# A minibinder against a phage DNA-binding protein

The starting design was a 69-residue minibinder with four strands and a helix, set against a phage DNA-binding protein. All structures and binding effects described here were computed, not measured.

Target sequence: MNRLKELRQEKKVSQKAIAEMLAVNEKTVSRWENGESNIKPEKAQQLADYFGVSVGYLLGYSDFKTPEDFLDSREIVHHEEVGDIIELKANPIELLTFNTIGEKRIDDFYSALINIANIENKKFGLGAYSSKEEAHRDINHLINNISSLPEDFRDLLVYWTMGTNIQRKIVMDLSKEFANSNNSIDN

Starting design: MKRKARVRVFYVDKKNIPYLISEVEIDIDDKGQLKILKDAIEKAPKGVKYVIVETTFEDGEIESLIKKM

Here is the predicted structure of the unmutated complex.
Amino acid sequence: MNRLKELRQEKKVSQKAIAEMLAVNEKTVSRWENGESNIKPEKAQQLADYFGVSVGYLLGYSDFKTPEDFLDSREIVHHEEVGDIIELKANPIELLTFNTIGEKRIDDFYSALINIANIENKKFGLGAYSSKEEAHRDINHLINNISSLPEDFRDLLVYWTMGTNIQRKIVMDLSKEFANSNNSIDN
Amino acid sequence: MKRKARVRVFYVDKKNIPYLISEVEIDIDDKGQLKILKDAIEKAPKGVKYVIVETTFEDGEIESLIKKM
């Protein structure tokens, strides 16, 4: 269940005002609030920006308005050498980087990516990952290496991963076209 | 007791951009993780909001130590 109604009422803004801001019908906003239709990604981003929250929080995929709120809510552990720190049994970079899917969907995202990688490996006679831990290590390393890139690129990874096989192929073919035209030394 | 692990050190700036500073595979325990965190805190440039030491063990267990600067 999304948080559009809660956020709108907190800011004391009418459904009509939201509809005008987004150039949608007022009934569209009502249907979003009641769960009768899904908020499209473009509109979700505009709403998240307007309310000053992550897309994941707006859509109900996170219980924290921002990744900082998540970290700041953790218990502090004291050590003489380093002082007060936070200890987690999780990858905090994923939480800070992929706020579109929030902490509640990160495992689903990883599972989708592992399935795709295993399918591709089998096409070329390569072995599948021998363990879940091996696959998570490789994918986690990749995601963390690209986490310093612009948010649009990280969102592209999410949308690509959650698309159909046809949609993923279209994105890949287009990317190859750009790489060939921009990096060719045969000119 | 020390276990084989991948240890990664990140600086995260005030815009939540993470920078991977080092990645090693070593035998490590809790004391070693704290020492790596201490060294990273001391070397942190201005503008770092978090210093993170993430340890991933061979069984997939993850331990992260996070210092808010």

The binder's fourth strand paired with a target strand, Ser64 and Ile66 making backbone hydrogen bonds to target Leu88 and Ile86. Its helix rested on target His79, Val82 and Ile85, while its other strands faced the target's helices. Each mutant was made from, and compared with, the best design so far, called the template.

## The paired strand and its surroundings

With leucine 34 changed to tyrosine and leucine 65 to glutamine, the binder was predicted to bind with about unchanged strength. Tyr34 kept target His79, reached Ile85 and hydrogen-bonded to Glu87, but Gln65 gave up that glutamate, and binder Arg6 and Glu23 lost hydrogen bonds. Gains and losses may have cancelled, and the template stayed.

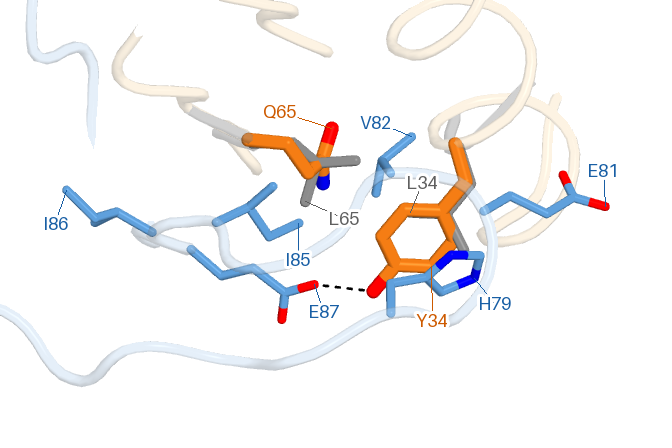
Leucine 34 to tyrosine and leucine 65 to glutamine near target His79, Ile85 and Glu87, with old side chains gray, new ones orange and target residues blue. Each close-up shows one of several predicted models, with close polar atoms joined by dashes; the description keeps to bonds found in a majority of the models.

Next to the template, the mutant changing isoleucine 66 to leucine and lysine 67 to glutamate was predicted to bind far worse. It had no reliable placement. Lys67 had donated hydrogen bonds to the backbone of target Val82 and Asp84, which glutamate cannot do, though reshaping position 66 may also have hurt.

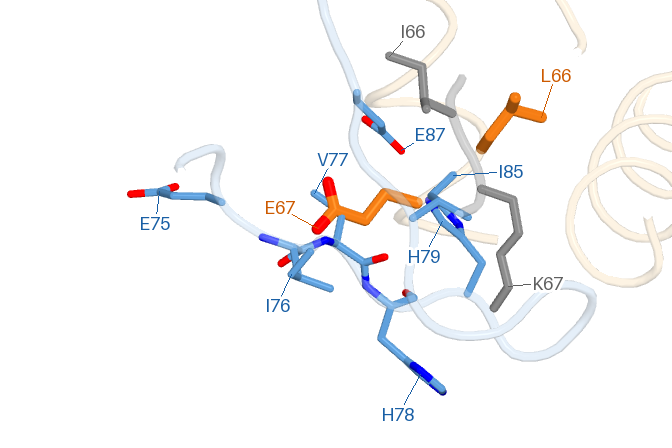
Isoleucine 66 to leucine and lysine 67 to glutamate, overlaid on the earlier pose near target Ile85 and Glu87.

The mutant changing arginine 8 to proline and asparagine 16 to phenylalanine performed better in the prediction and became the template. Phe16 traded a hydrogen bond to target Glu68 for packing against Glu68 and Leu96, while Pro8 nearly let go of target Asn144. Binder Glu54 gained hydrogen bonds to target Asn140 and Asn144, and binder Tyr19 met target Ser148. Covering the nonpolar leucine plausibly helped, but neither change was tested alone.

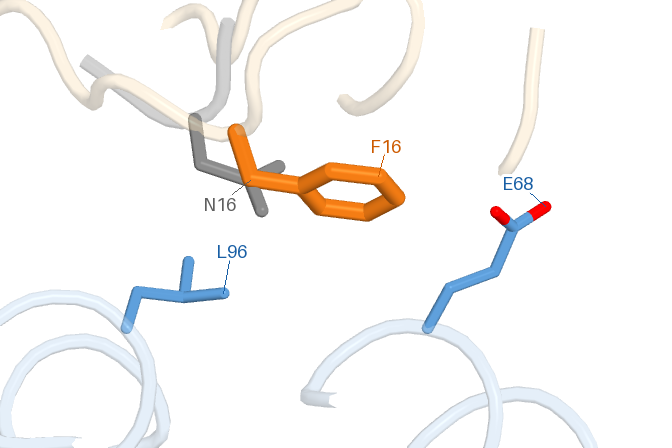
Asparagine 16 to phenylalanine beside target Glu68 and Leu96.

As for isoleucine 62 to valine with lysine 68 to glutamate, predicted binding ended up about as before, and neither was kept. Valine still lay against target Ala90 and Asn91. Binder position 68 lost salt bridges to target Glu68 and Asp72 and put a like charge near the latter, suggesting that those bridges contributed little.

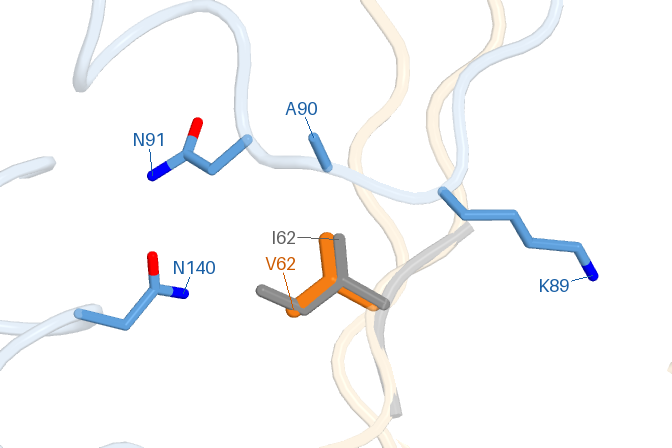
Isoleucine 62 to valine beside target Ala90 and Asn91.

With glutamate 54 changed to phenylalanine and isoleucine 66 to glutamine, the binder was expected to bind far less strongly. Its position became uncertain. Both changes appeared mismatched: a nonpolar ring replaced the hydrogen-bonding partner of target Asn91, Asn140 and Asn144, and an amide replaced the hydrocarbon against target Ile86, Leu88 and Pro92.

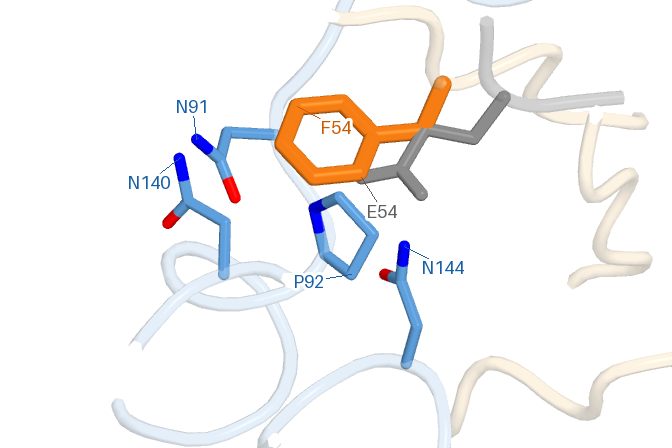
Glutamate 54 to phenylalanine among target Asn91, Asn140 and Asn144.

Compared with the template, leucine 37 to lysine plus serine 64 to isoleucine gave far worse predicted binding. No dependable complex emerged. Leu37 had covered target Val82 and Ile85, and Ser64 had hydrogen-bonded to the backbone of target Ala90. Charge on a nonpolar patch, or bulk replacing a small hydroxyl, could explain the drop.

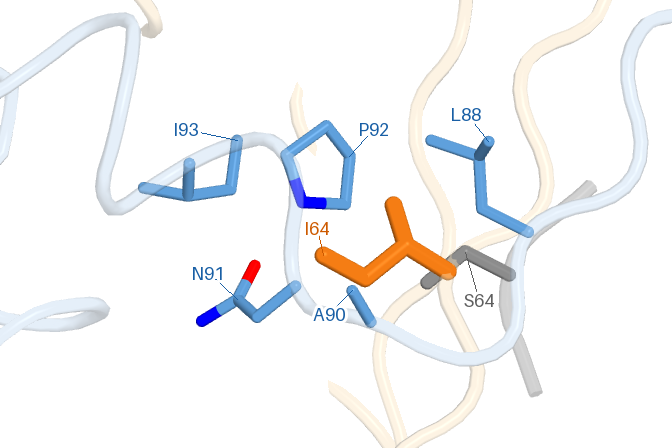
Serine 64 to isoleucine, overlaid on the earlier pose near target Leu88, Ala90 and Pro92.

A mutant combining phenylalanine 16 to aspartate, isoleucine 62 to valine, isoleucine 66 to glutamate and lysine 67 to tyrosine performed far worse in the modelling. It could not be placed with confidence. Valine had been tolerated earlier, so suspicion fell on the acids replacing nonpolar contacts and the loss of Lys67.

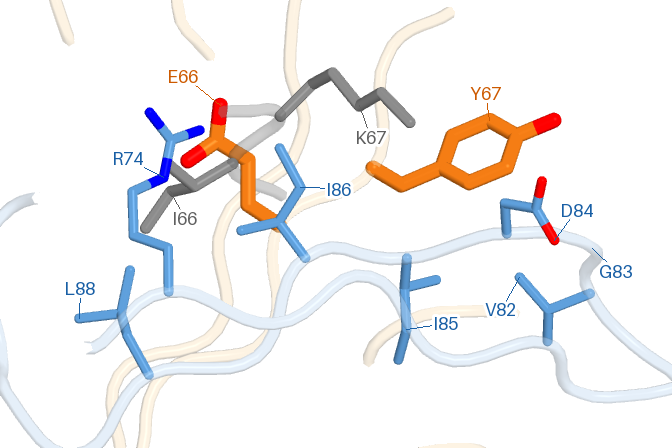
Isoleucine 66 to glutamate and lysine 67 to tyrosine near target Val82, Asp84, Ile86 and Leu88.

After changes of phenylalanine 10 to leucine, glutamate 23 to aspartate, isoleucine 62 to leucine and lysine 68 to threonine, predicted binding ended up far worse. The pose was unresolved. Phe10 had bridged target Ile93 and Asn144, and leucine may have been too small for that space, although the other changes could have contributed.

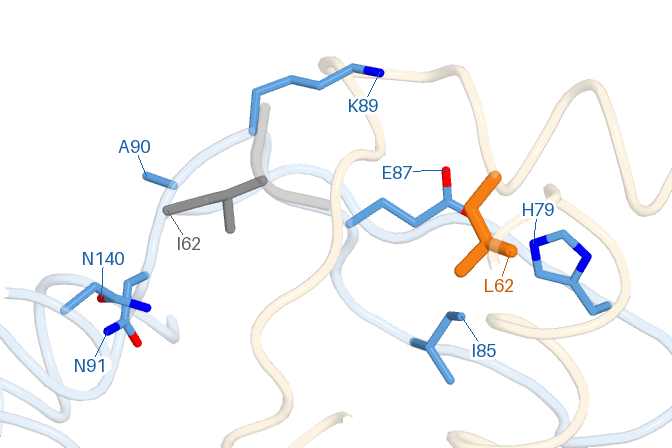
Isoleucine 62 to leucine, overlaid on the earlier pose near target Ala90 and Asn91.

## The binder's helix and the face of its sheet

With proline 8 changed to glutamine and aspartate 30 to phenylalanine, the binder was predicted to bind more strongly and became the template. Gln8 hydrogen-bonded to target Asn144, and glutamine generally suits a strand better than proline. Phe30 lay against target His79 and Glu87, where aspartate had made no lasting contact. Binder Pro18 also gained contacts with target Leu96 and Ser147, while binder Lys38 left target Val82. Either change could have supplied the benefit.

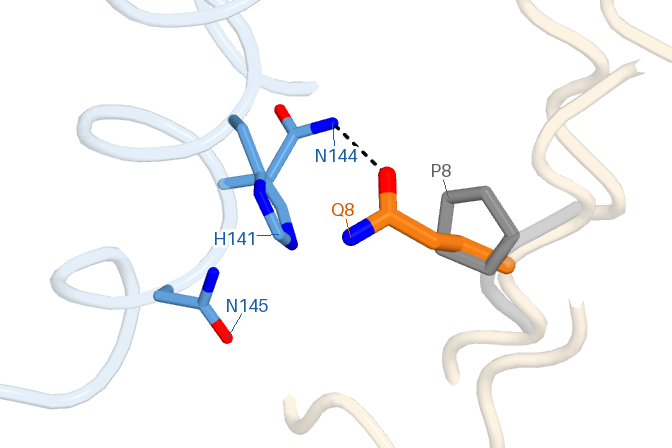
Proline 8 to glutamine beside target His141, Asn144 and Asn145.

Next to this template, the mutant changing leucine 37 to tyrosine, lysine 49 to arginine, isoleucine 52 to leucine and glutamate 58 to aspartate was computed to bind worse. The changed residues kept or added contacts, so those did not explain the result. Elsewhere, binder Phe30, Ile41 and Ser64 lost packing against target Glu87, Val82 and Pro92, respectively, perhaps reflecting a shifted fit.

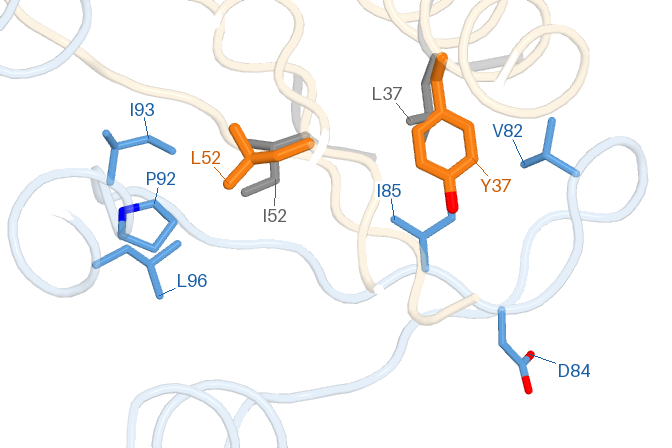
Leucine 37 to tyrosine and isoleucine 52 to leucine near target Val82, Ile85, Pro92 and Ile93.

The mutant changing proline 18 to alanine, leucine 34 to lysine, leucine 37 to methionine and glutamate 58 to leucine performed better in the prediction and was carried forward as the template. Lys34 stayed against target His79 and added a salt bridge to Glu81. Ala18 lost packing but kept its backbone hydrogen bond to target Ser147, Met37 retained only target Val82, and Leu58 merely grazed target Arg137. The salt bridge was a plausible contributor, though it was never isolated.

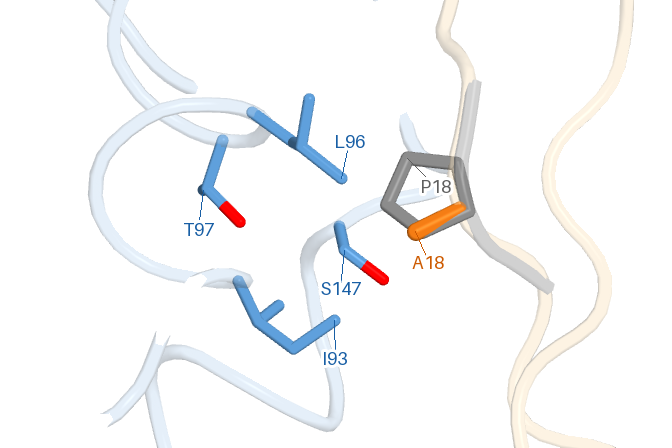
Proline 18 to alanine near target Ile93, Leu96 and Ser147.

As for alanine 18 to tyrosine with lysine 67 to serine, modelled binding ended up far worse. Tyr18 lost the bond to target Ser147 and only brushed Leu95, while Ser67 lacked lysine's bonds to the target backbone. Binder Val12 also left target Leu96. One side chain may have been too bulky and the other too short.

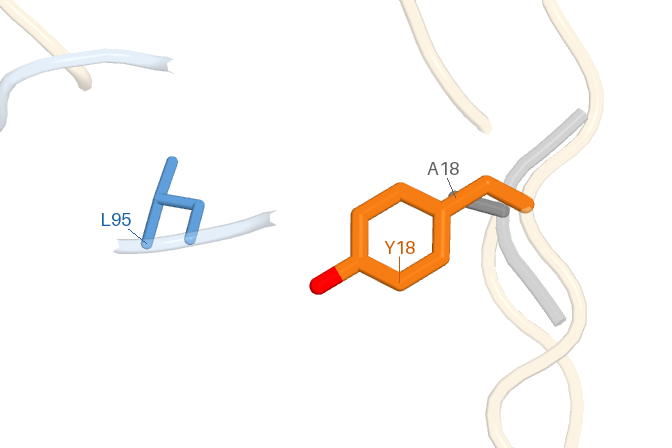
Alanine 18 to tyrosine near target Leu95, with the old binder overlaid on the new pose.

## Around the target's loop from Lys89 to Asn91

With phenylalanine 10 changed to proline, isoleucine 17 to serine, phenylalanine 30 to tyrosine and serine 64 to glutamate, the binder was predicted to bind far less strongly. No trustworthy pose was found. Proline removed the ring against target Ile93 and may have distorted the first strand, while glutamate may have crowded target Ala90.

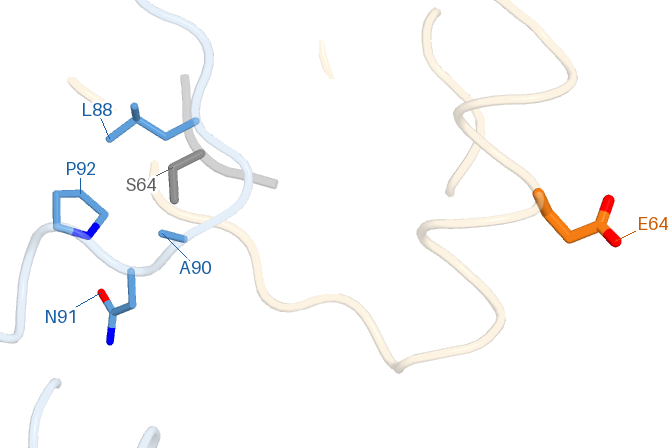
Serine 64 to glutamate, overlaid on the earlier pose near target Leu88, Ala90 and Pro92.

Relative to the template, glycine 60 to glutamine plus isoleucine 62 to glutamine gave far worse computed binding. The glutamines hydrogen-bonded to target Arg137 and Asn140, respectively, but position 62 abandoned target Ala90 and Asn91, and binder Arg6 and Ile17 lost contacts. The new bonds apparently could not make up for the lost fit.

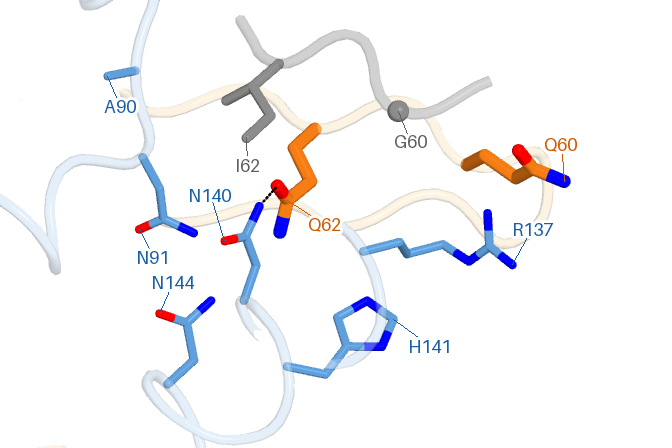
Glycine 60 and isoleucine 62, each changed to glutamine, near target Ala90, Asn91, Arg137 and Asn140.

The mutant changing phenylalanine 10 to leucine and glutamate 54 to proline was predicted to perform far worse. Its placement was unreliable. Leucine again shrank position 10, and proline could neither replace glutamate's hydrogen bonds to target Asn140 and Asn144 nor, probably, sit comfortably in the third strand.

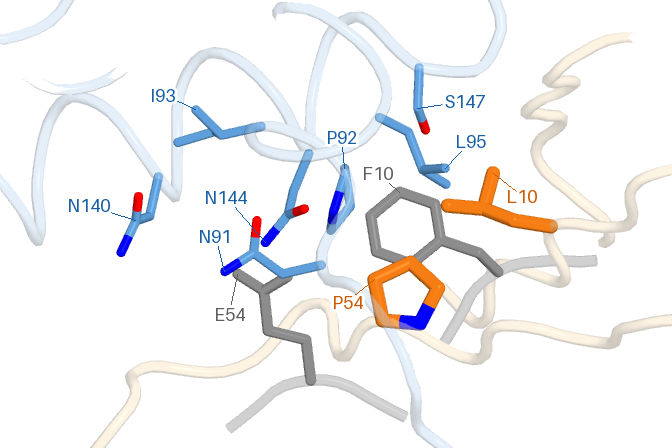
Phenylalanine 10 to leucine and glutamate 54 to proline near target Ile93, Asn140 and Asn144.

After phenylalanine 10 to tyrosine and isoleucine 66 to alanine, expected binding ended up far worse. The complex was poorly defined. Alanine was probably too small to fill Ile66's place among target Leu71, Ile86, Leu88 and Pro92, and tyrosine's hydroxyl may have added a penalty.

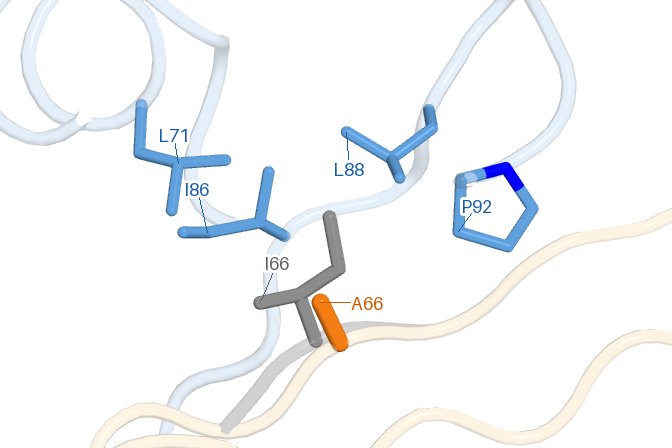
Isoleucine 66 to alanine among target Leu71, Ile86, Leu88 and Pro92.

With phenylalanine 16 changed to arginine, aspartate 59 to glutamate, glutamate 63 to glutamine and serine 64 to alanine, the binder was computed to bind less strongly. Arg16 gained a salt bridge to target Glu68 but left Leu96, and Gln63 lost the salt bridge to target Lys89. Ala64 preserved strand pairing without the hydrogen bond to target Ala90, while Glu59 remained peripheral. Alanine's small size may explain why this drop was milder than those involving larger residues at 64.

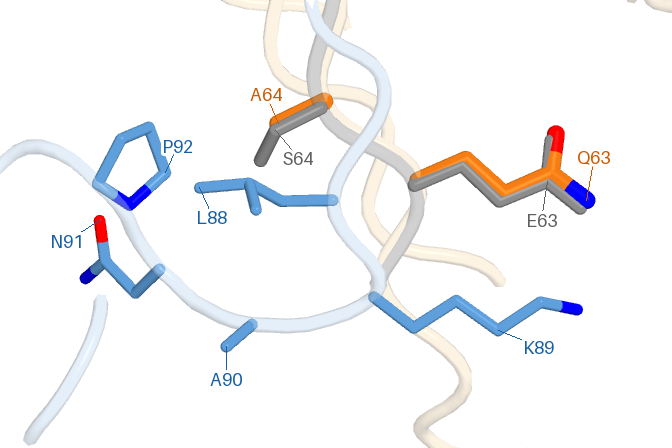
Glutamate 63 to glutamine and serine 64 to alanine beside target Leu88, Lys89 and Ala90.

Next to the template, the mutant changing valine 12 to phenylalanine and isoleucine 66 to aspartate was predicted to bind far worse. It found no convincing position. Burying aspartate in Ile66's nonpolar site would probably be costly, and the larger residue at 12 may have crowded target Leu96.

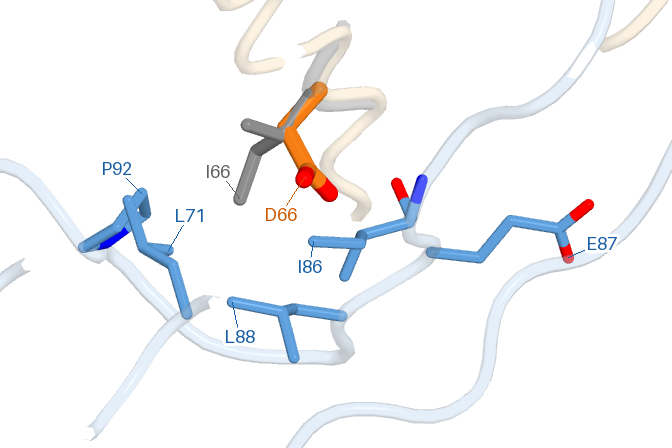
Isoleucine 66 to aspartate, overlaid on the earlier pose near target Leu71, Ile86, Leu88 and Pro92.

## The whole interface

The best design carried Gln8, Phe16, Ala18, Phe30, Lys34, Met37 and Leu58. Its interface was confidently modelled, and it was predicted to bind far better than the starting design.

Final design: MKRKARVQVFYVDKKFIAYLISEVEIDIDFKGQKKIMKDAIEKAPKGVKYVIVETTFLDGEIESLIKKM

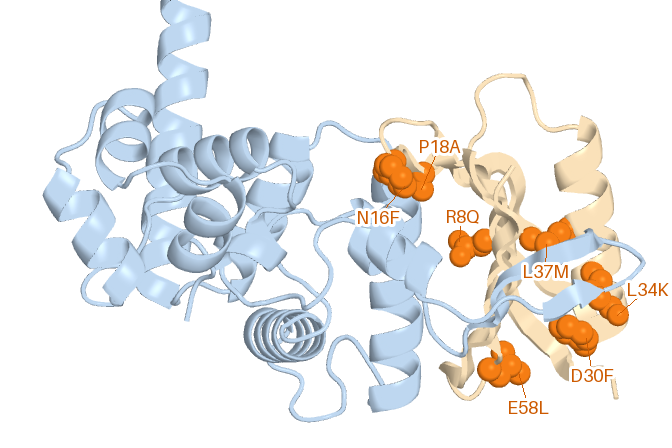
The final complex, with the target pale blue, the binder pale orange and side chains that differ from the start as orange spheres.

Because changes always came in groups, the preferences at single positions were inferences. The predictions favored a fourth strand paired with the target, carrying a branched nonpolar residue at 62, a small serine at 64, isoleucine at 66 and a lysine at 67 to reach the target backbone. Across the binder's sheet, they favored Phe10 against target Ile93, Phe16 against target Leu96, and polar Gln8 and Glu54 facing the target's asparagines. On its helix, they favored Phe30 against target His79 and Lys34 beside target Glu81. They disfavored mutants with polar or undersized residues at 66, bulk at 64, or replacements for Phe10, Glu54 or Lys67, and those that bought new polar contacts at the expense of nonpolar packing.